The target is a bacterial YdhG-like domain-containing protein: MAKNKTRATTNSVADFIDQIPDEQKKTDSLRLVEIMSEITGQPAILWGPSIIGFGSYHYKYASGHEGDAPLIGFSPRKTAISLYICSCDEDSEKSNLAGLGKFKMSKACVYIKRLSDINADMLSNIIKESIASVKRKYP

The starting design is a helical minibinder of 78 residues: SNMEKYYKYLEKLSKFFPVLVMAFLDDAIEAYEDSGGKEDLDDVISRTVKLFKKNDYEFSEEEISLQREALFALFGLN

The binder's second helix lies across a hydrophobic patch formed by the target's Trp47, Ile51, Pro70 and Tyr84. Around it, the target offers positive charges at Arg77, Lys78 and Lys107, and aromatic rings at Tyr57, Tyr59 and Tyr61. All structures and binding effects here are computed, not measured, and may be mistaken. Each step mutates the template, meaning the best design so far.

The first step, P18M/Y57E, comes out far ahead in the prediction and becomes the template. Pro18 only grazed the target's Tyr57, whereas Met18 rests against its Lys107. Glu57 gives up a hydrogen bond to target Tyr59 and makes little contact. The binder also shifts, bringing its Met22 against the target's Lys107 and Cys109, so the gain may reflect the new seating as much as either side chain.

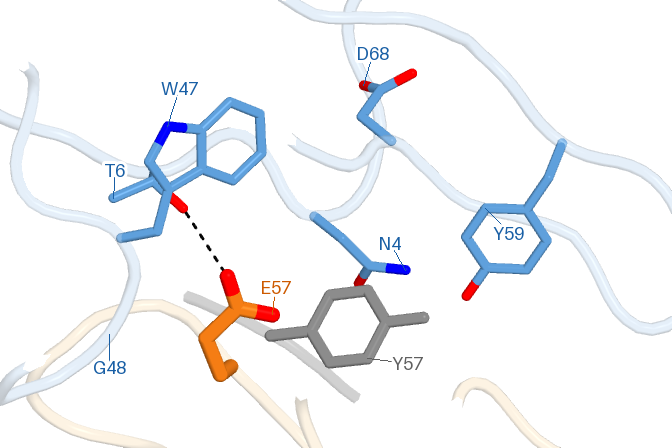
Y57E near target Trp47, Gly48 and Tyr59, with the old side chain gray, the new one orange and target residues blue. The close-ups each come from a single predicted structure, whose polar contacts are dashed; the text counts only contacts that most of the models share.

M18R/A23I is predicted to be severely damaging. In the template, Met18 touches target Lys107 and Ala23 touches target Ile51, but the variant cannot be placed reliably. Arginine might repel the lysine, or isoleucine might crowd a spot suited to alanine.

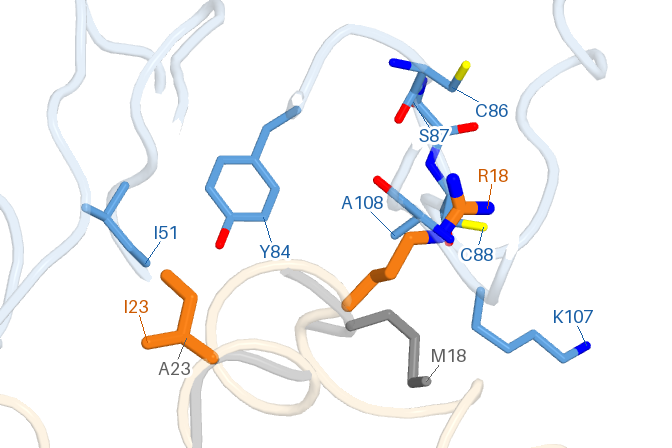
M18R/A23I laid onto the template's pose, near target Ile51, Tyr84 and Lys107.

L10Y/N55R is inferior by the score. Tyr10 trades leucine's contact with target Lys107 for Cys88 and the backbone of Ala108. Arg55 hydrogen bonds to the backbone of target Gly48 but leaves Pro49. The binder moves, and its Glu11 loses a salt bridge to Lys107, which may outweigh the new bonds.

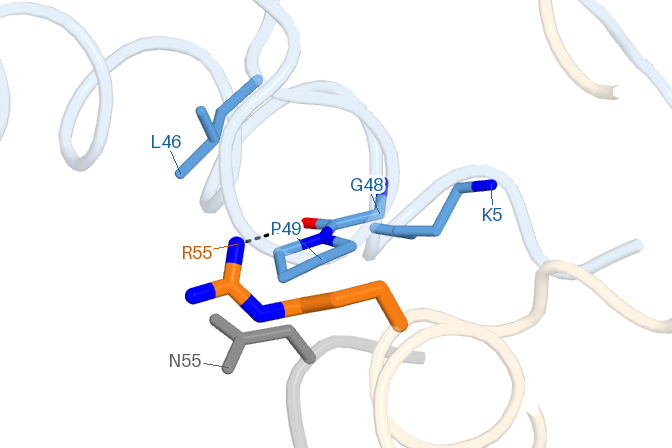
N55R beside target Gly48 and Pro49.

F17P/D27Q is predicted to be highly advantageous, and both mutations are carried forward. Pro17 keeps phenylalanine's contacts with the target's Tyr59 and Ala69 and adds Tyr61. Its rigid ring may also steady the loop leading into the second helix. Gln27 replaces a salt bridge to target Arg77 with a hydrogen bond, and a shift brings binder Tyr7 to the target's Met105 and Ser106. Either mutation could be responsible.

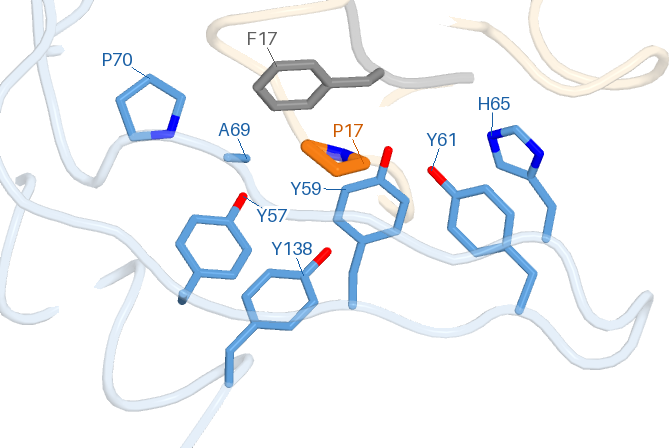
F17P among target Tyr59, Tyr61 and Ala69.

S14W/L51R comes out behind in the prediction. Trp14 extends serine's contact with target Cys88 to Asp89 and Glu90, while Arg51 stays on target Pro49 as leucine did. However, the salt bridge from binder Glu11 to target Lys107 disappears, suggesting that the added surface does not repay the disturbance nearby.

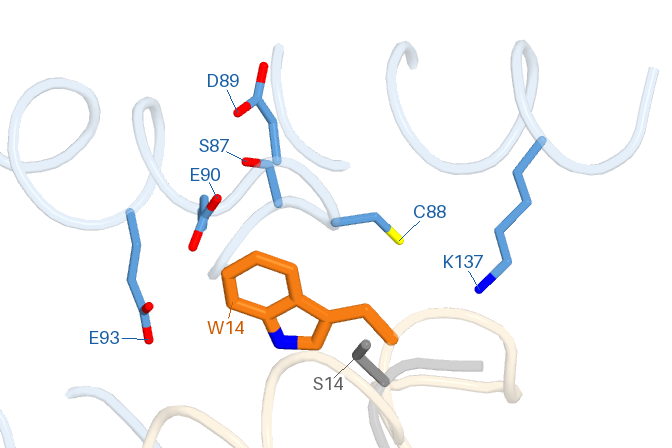
S14W beside target Cys88, Asp89 and Glu90.

Y7P/P17I is far inferior by the score. Pro7 loses tyrosine's hold on the target's Met105 and Ser106, and proline, lacking an amide hydrogen, may disrupt the first helix. Ile17 still reaches the target's tyrosines and Ala69, making position 7 the likelier culprit.

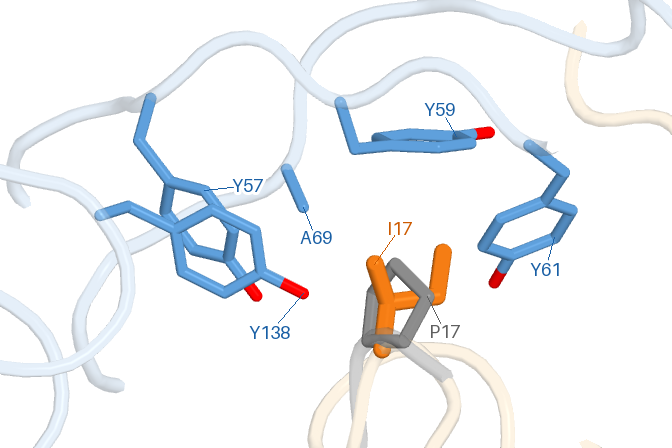
P17I among target Tyr57, Tyr59, Tyr61 and Ala69.

With E58K/F59W, the design falls far behind in the prediction. Both loop positions merely brush target His65, before and after, so their own contacts do not explain the drop. Elsewhere, binder Leu20 loses target Pro70 and binder Asn55 loses target Pro49, hinting at an indirect effect.

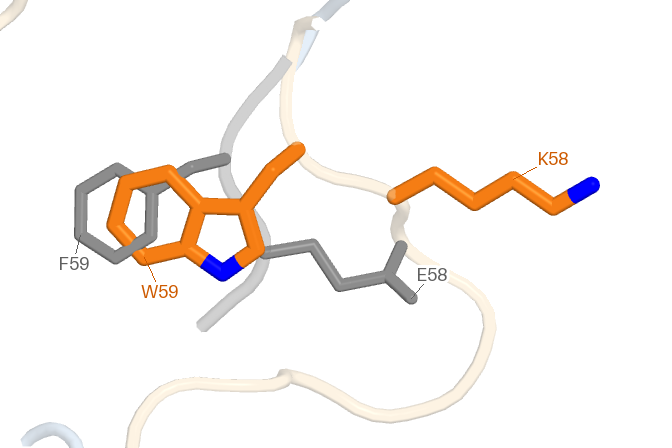
E58K/F59W with the old binder laid onto the new pose and no target residue close enough to draw.

S14D/L20Y is predicted to be very damaging. Asp14 forms a salt bridge to target Lys107, but binder Glu11 loses its own. Tyr20 keeps leucine's contacts with the target's Ala69 and Pro70 and adds Ile51 and the backbone of Asp68, while binder Pro17 comes off Ala69. The new side chains seem to gain partners at their neighbors' expense.

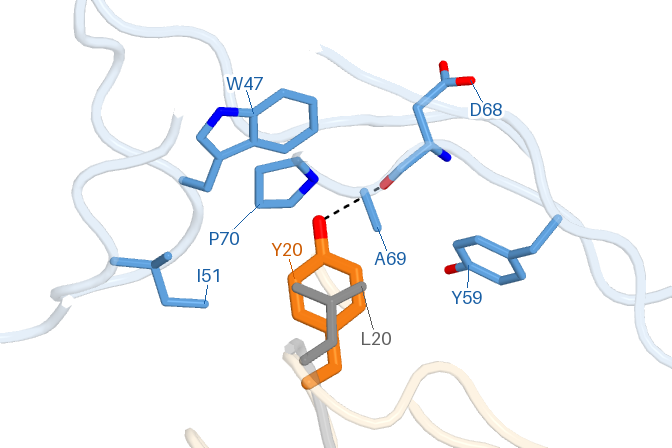
L20Y near target Ile51, Asp68, Ala69 and Pro70.

By the score, E30K/E58V is inferior to the template. Glu30 paired with the target's Arg77 and bonded to the backbone of Lys78. Lys30 finds a hydrogen bond to target Tyr111 instead, but puts a positive charge beside those basic residues, a plausible cost. Val58 makes firmer contact with target His65.

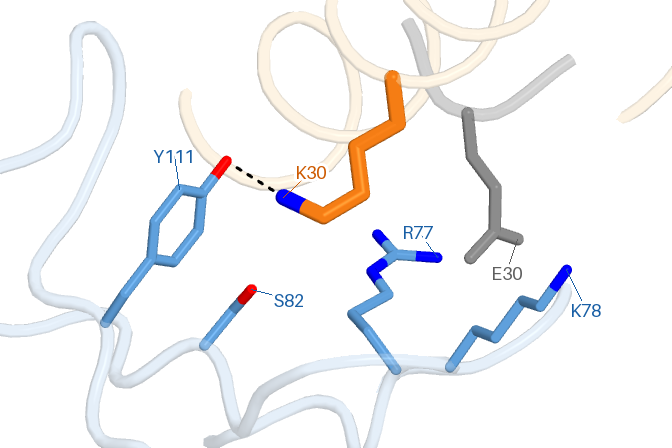
E30K beside target Arg77, Lys78 and Tyr111.

L20P/E57Y comes out ahead in the prediction and becomes the template. Pro20 lets go of target Ala69 but keeps Pro70, and it sits early in its helix, where proline is more easily accommodated. Tyr57 exchanges a salt bridge with target Lys5 for packing against Thr6 and Trp47, while binder Asp56 gains a backbone hydrogen bond to target Arg7. This restores the starting residue at position 57, now with different partners.

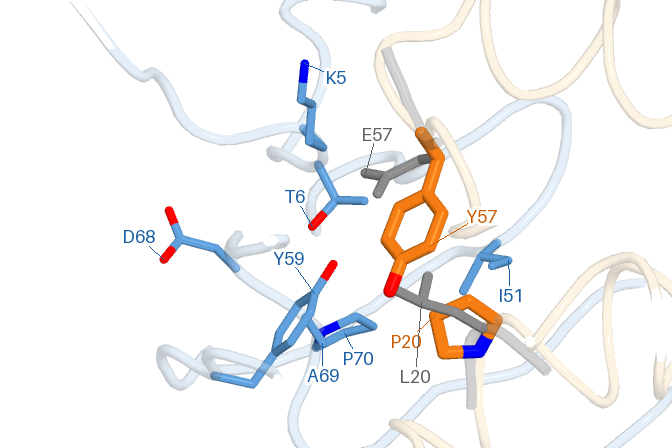
L20P/E57Y with target Lys5, Thr6, Ala69 and Pro70.

N55D/S60T is far inferior by the score. Asp55 stays on target Gly48 but loses Pro49, whereas Thr60 keeps serine's contacts with the target's Tyr61 and His65. A charge may be poorly suited to this uncharged glycine-proline loop. Packing also changes at the center, where binder Val19 leaves target Ile72.

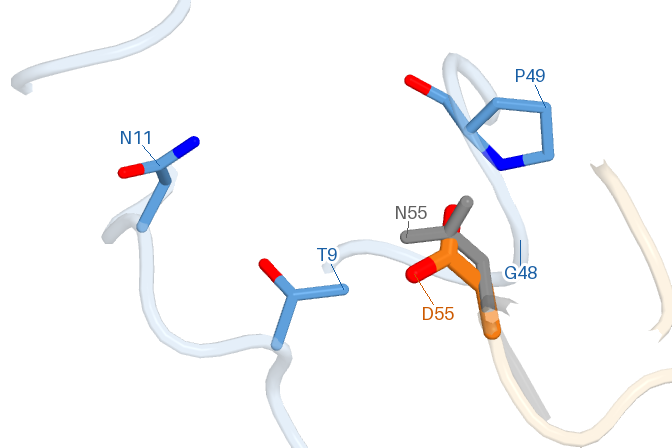
N55D next to target Gly48 and Pro49.

The prediction puts V19W/E30W far behind. Val19 nestled among the target's Ile51, Pro70, Ile72 and Tyr84. Trp19, probably too large for that space, swaps the latter two for Tyr59 and Ala69 as the binder shifts. Trp30 gives up the salt bridge to target Arg77 and lies against Pro49, so hydrophobic fit and charge pairing change together.

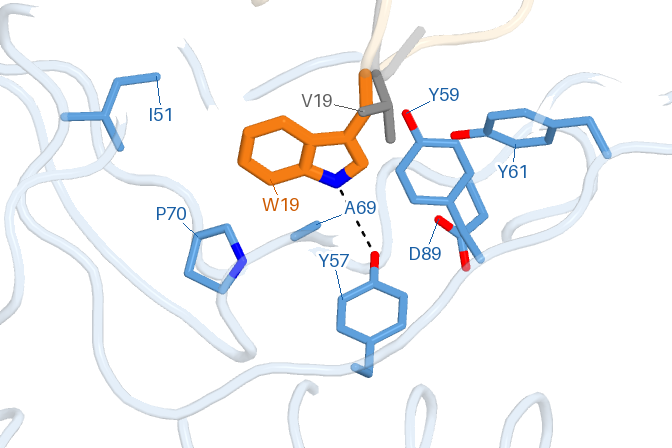
V19W near target Ile51, Tyr59, Ala69 and Pro70, with the old binder laid onto the new pose.

D56A/E63M is predicted to be damaging. Ala56 preserves the backbone bond to target Arg7, which needs no particular side chain. Met63 cannot replace glutamate's hydrogen bond to target Tyr61 and hardly reaches it. That loss may contribute, along with lost central contacts to the target's Pro70 and Ile72.

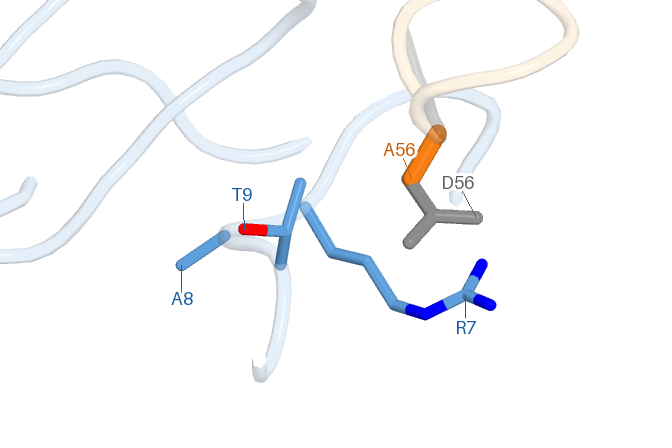
D56A alongside target Arg7, Ala8 and Thr9.

E11K/F59Q lands far behind in the prediction. Reversing the charge at position 11 removes the salt bridge to target Lys107, leaving Lys11 only skimming target Asp89. Gln59, like the phenylalanine before it, scarcely meets target His65. The broken charge pair is the simplest explanation, though Phe59 could matter to the binder's own fold.

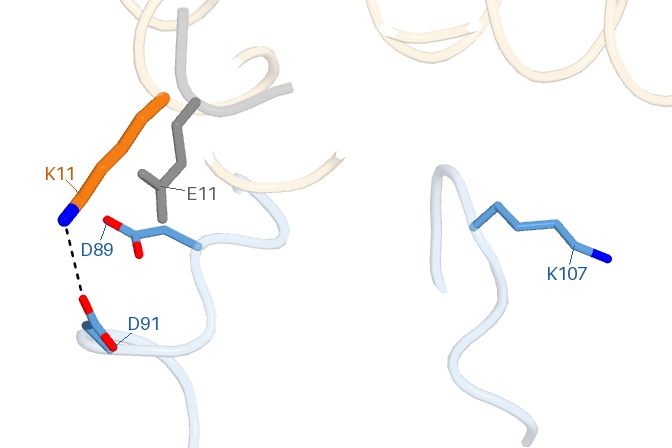
E11K near target Asp89, Asp91 and Lys107.

F16W/P20F is inferior by the score. Position 16 moves from the target's Tyr61 to its His65, and Phe20 leaves target Pro70 for Trp47, Ile51 and Ala69. The binder shifts and its Pro17 loses the target's Tyr57 and Ala69. As with Tyr20, an aromatic ring here may compete with Pro17 for room.

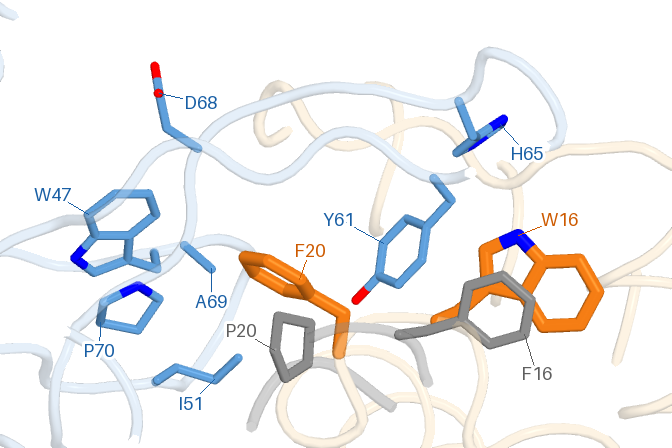
F16W/P20F among target Trp47, Ile51, Tyr61, His65 and Pro70.

For V19A/E58W, the predicted effect is damaging. Of valine's hydrophobic partners on the target, Ala19 retains only Tyr84, suggesting that it underfills the space. Trp58 leans on the target's Asn4 and His65 but loses the backbone hydrogen bonds that Glu58 made to Lys5 and His65.

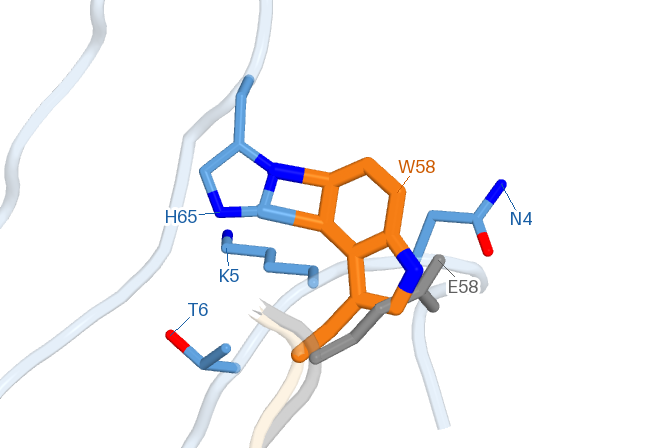
E58W beside target Asn4, Lys5 and His65.

D56G/E58S comes out behind in the prediction. Gly56 keeps the backbone bond to target Arg7 but has no side chain to rest against it, and Ser58 loses the target's Lys5 and His65. A more flexible loop may follow the target's N-terminal stretch less closely.

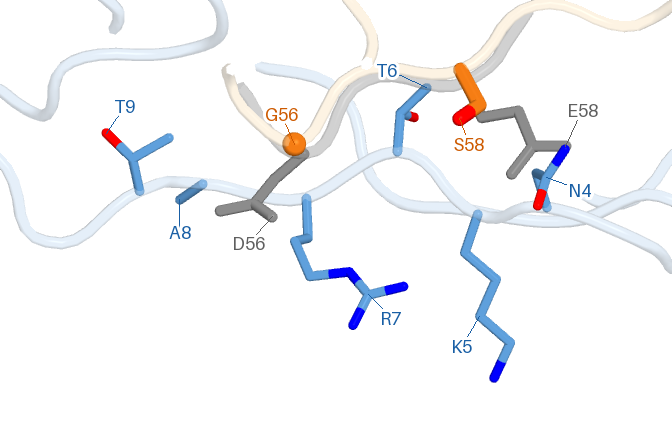
D56G/E58S along target Asn4, Lys5, Thr6 and Arg7.

M22L/N55L is predicted to be strongly damaging. Leu22 keeps the target's Tyr84, Ala108 and Cys109, and Leu55 keeps its Gly48 and Pro49, so the direct contacts offer no explanation. Elsewhere, binder Asp26 and Glu30 lose packing against target Arg77 and Lys78, perhaps reflecting a subtly altered fit.

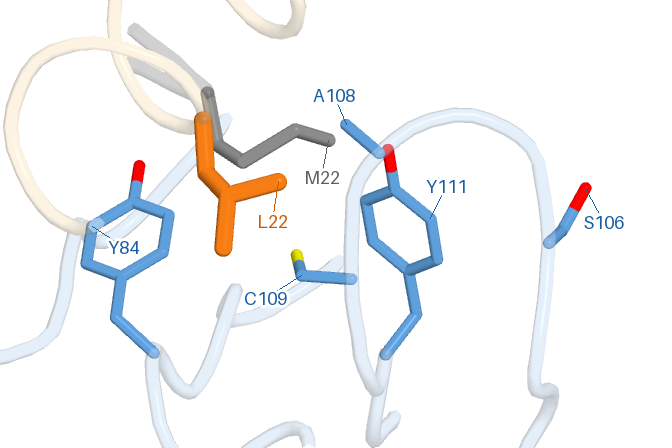
M22L against target Tyr84, Ala108 and Cys109.

The best design overall is the template left by L20P/E57Y. It differs from the start by F17P/P18M/L20P/D27Q, comes out far ahead of it in the prediction, and has a confidently modelled interface.

Its sequence is: SNMEKYYKYLEKLSKFPMVPVMAFLDQAIEAYEDSGGKEDLDDVISRTVKLFKKNDYEFSEEEISLQREALFALFGLN

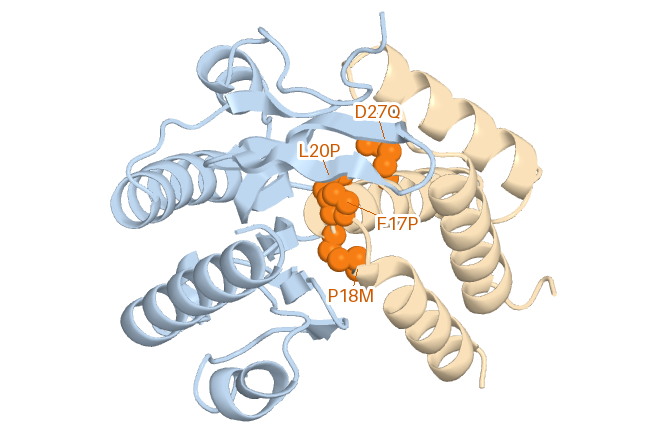
The final complex, with the target pale blue, the binder pale orange and side chains that differ from the start as orange spheres.

For this target, the predictions favor a compact hydrophobic center. Binder Pro17 meets the target's tyrosines, while the binder's Val19, Pro20, Met22 and Ala23 cover the patch around target Ile51, Pro70 and Tyr84, with binder Met18 alongside. Around that center they favor acidic residues facing basic ones: binder Glu11 with target Lys107, Glu30 with Arg77, and Glu34 with Lys78. Binder Asp26 hydrogen bonds to the target's Ser82, Tyr84 and Tyr111, and a neutral Gln27 suffices beside target Arg77. Farther along the binder, they favor Asn55 at target Pro49, an aromatic Tyr57 against target Trp47, a loop backbone paired with the target's Lys5 and Arg7, and Glu63 bonded to target Tyr61.

Because the mutations come in pairs, preferences at single positions remain inferences. With that caution, the predictions argue against reversing the binder's charges at 11 or 30, placing aromatic rings at 19 or 20, shrinking Val19, replacing Asn55 or Phe59, and putting proline at 7. They favor side chains that fit the available space and leave their neighbors' contacts intact.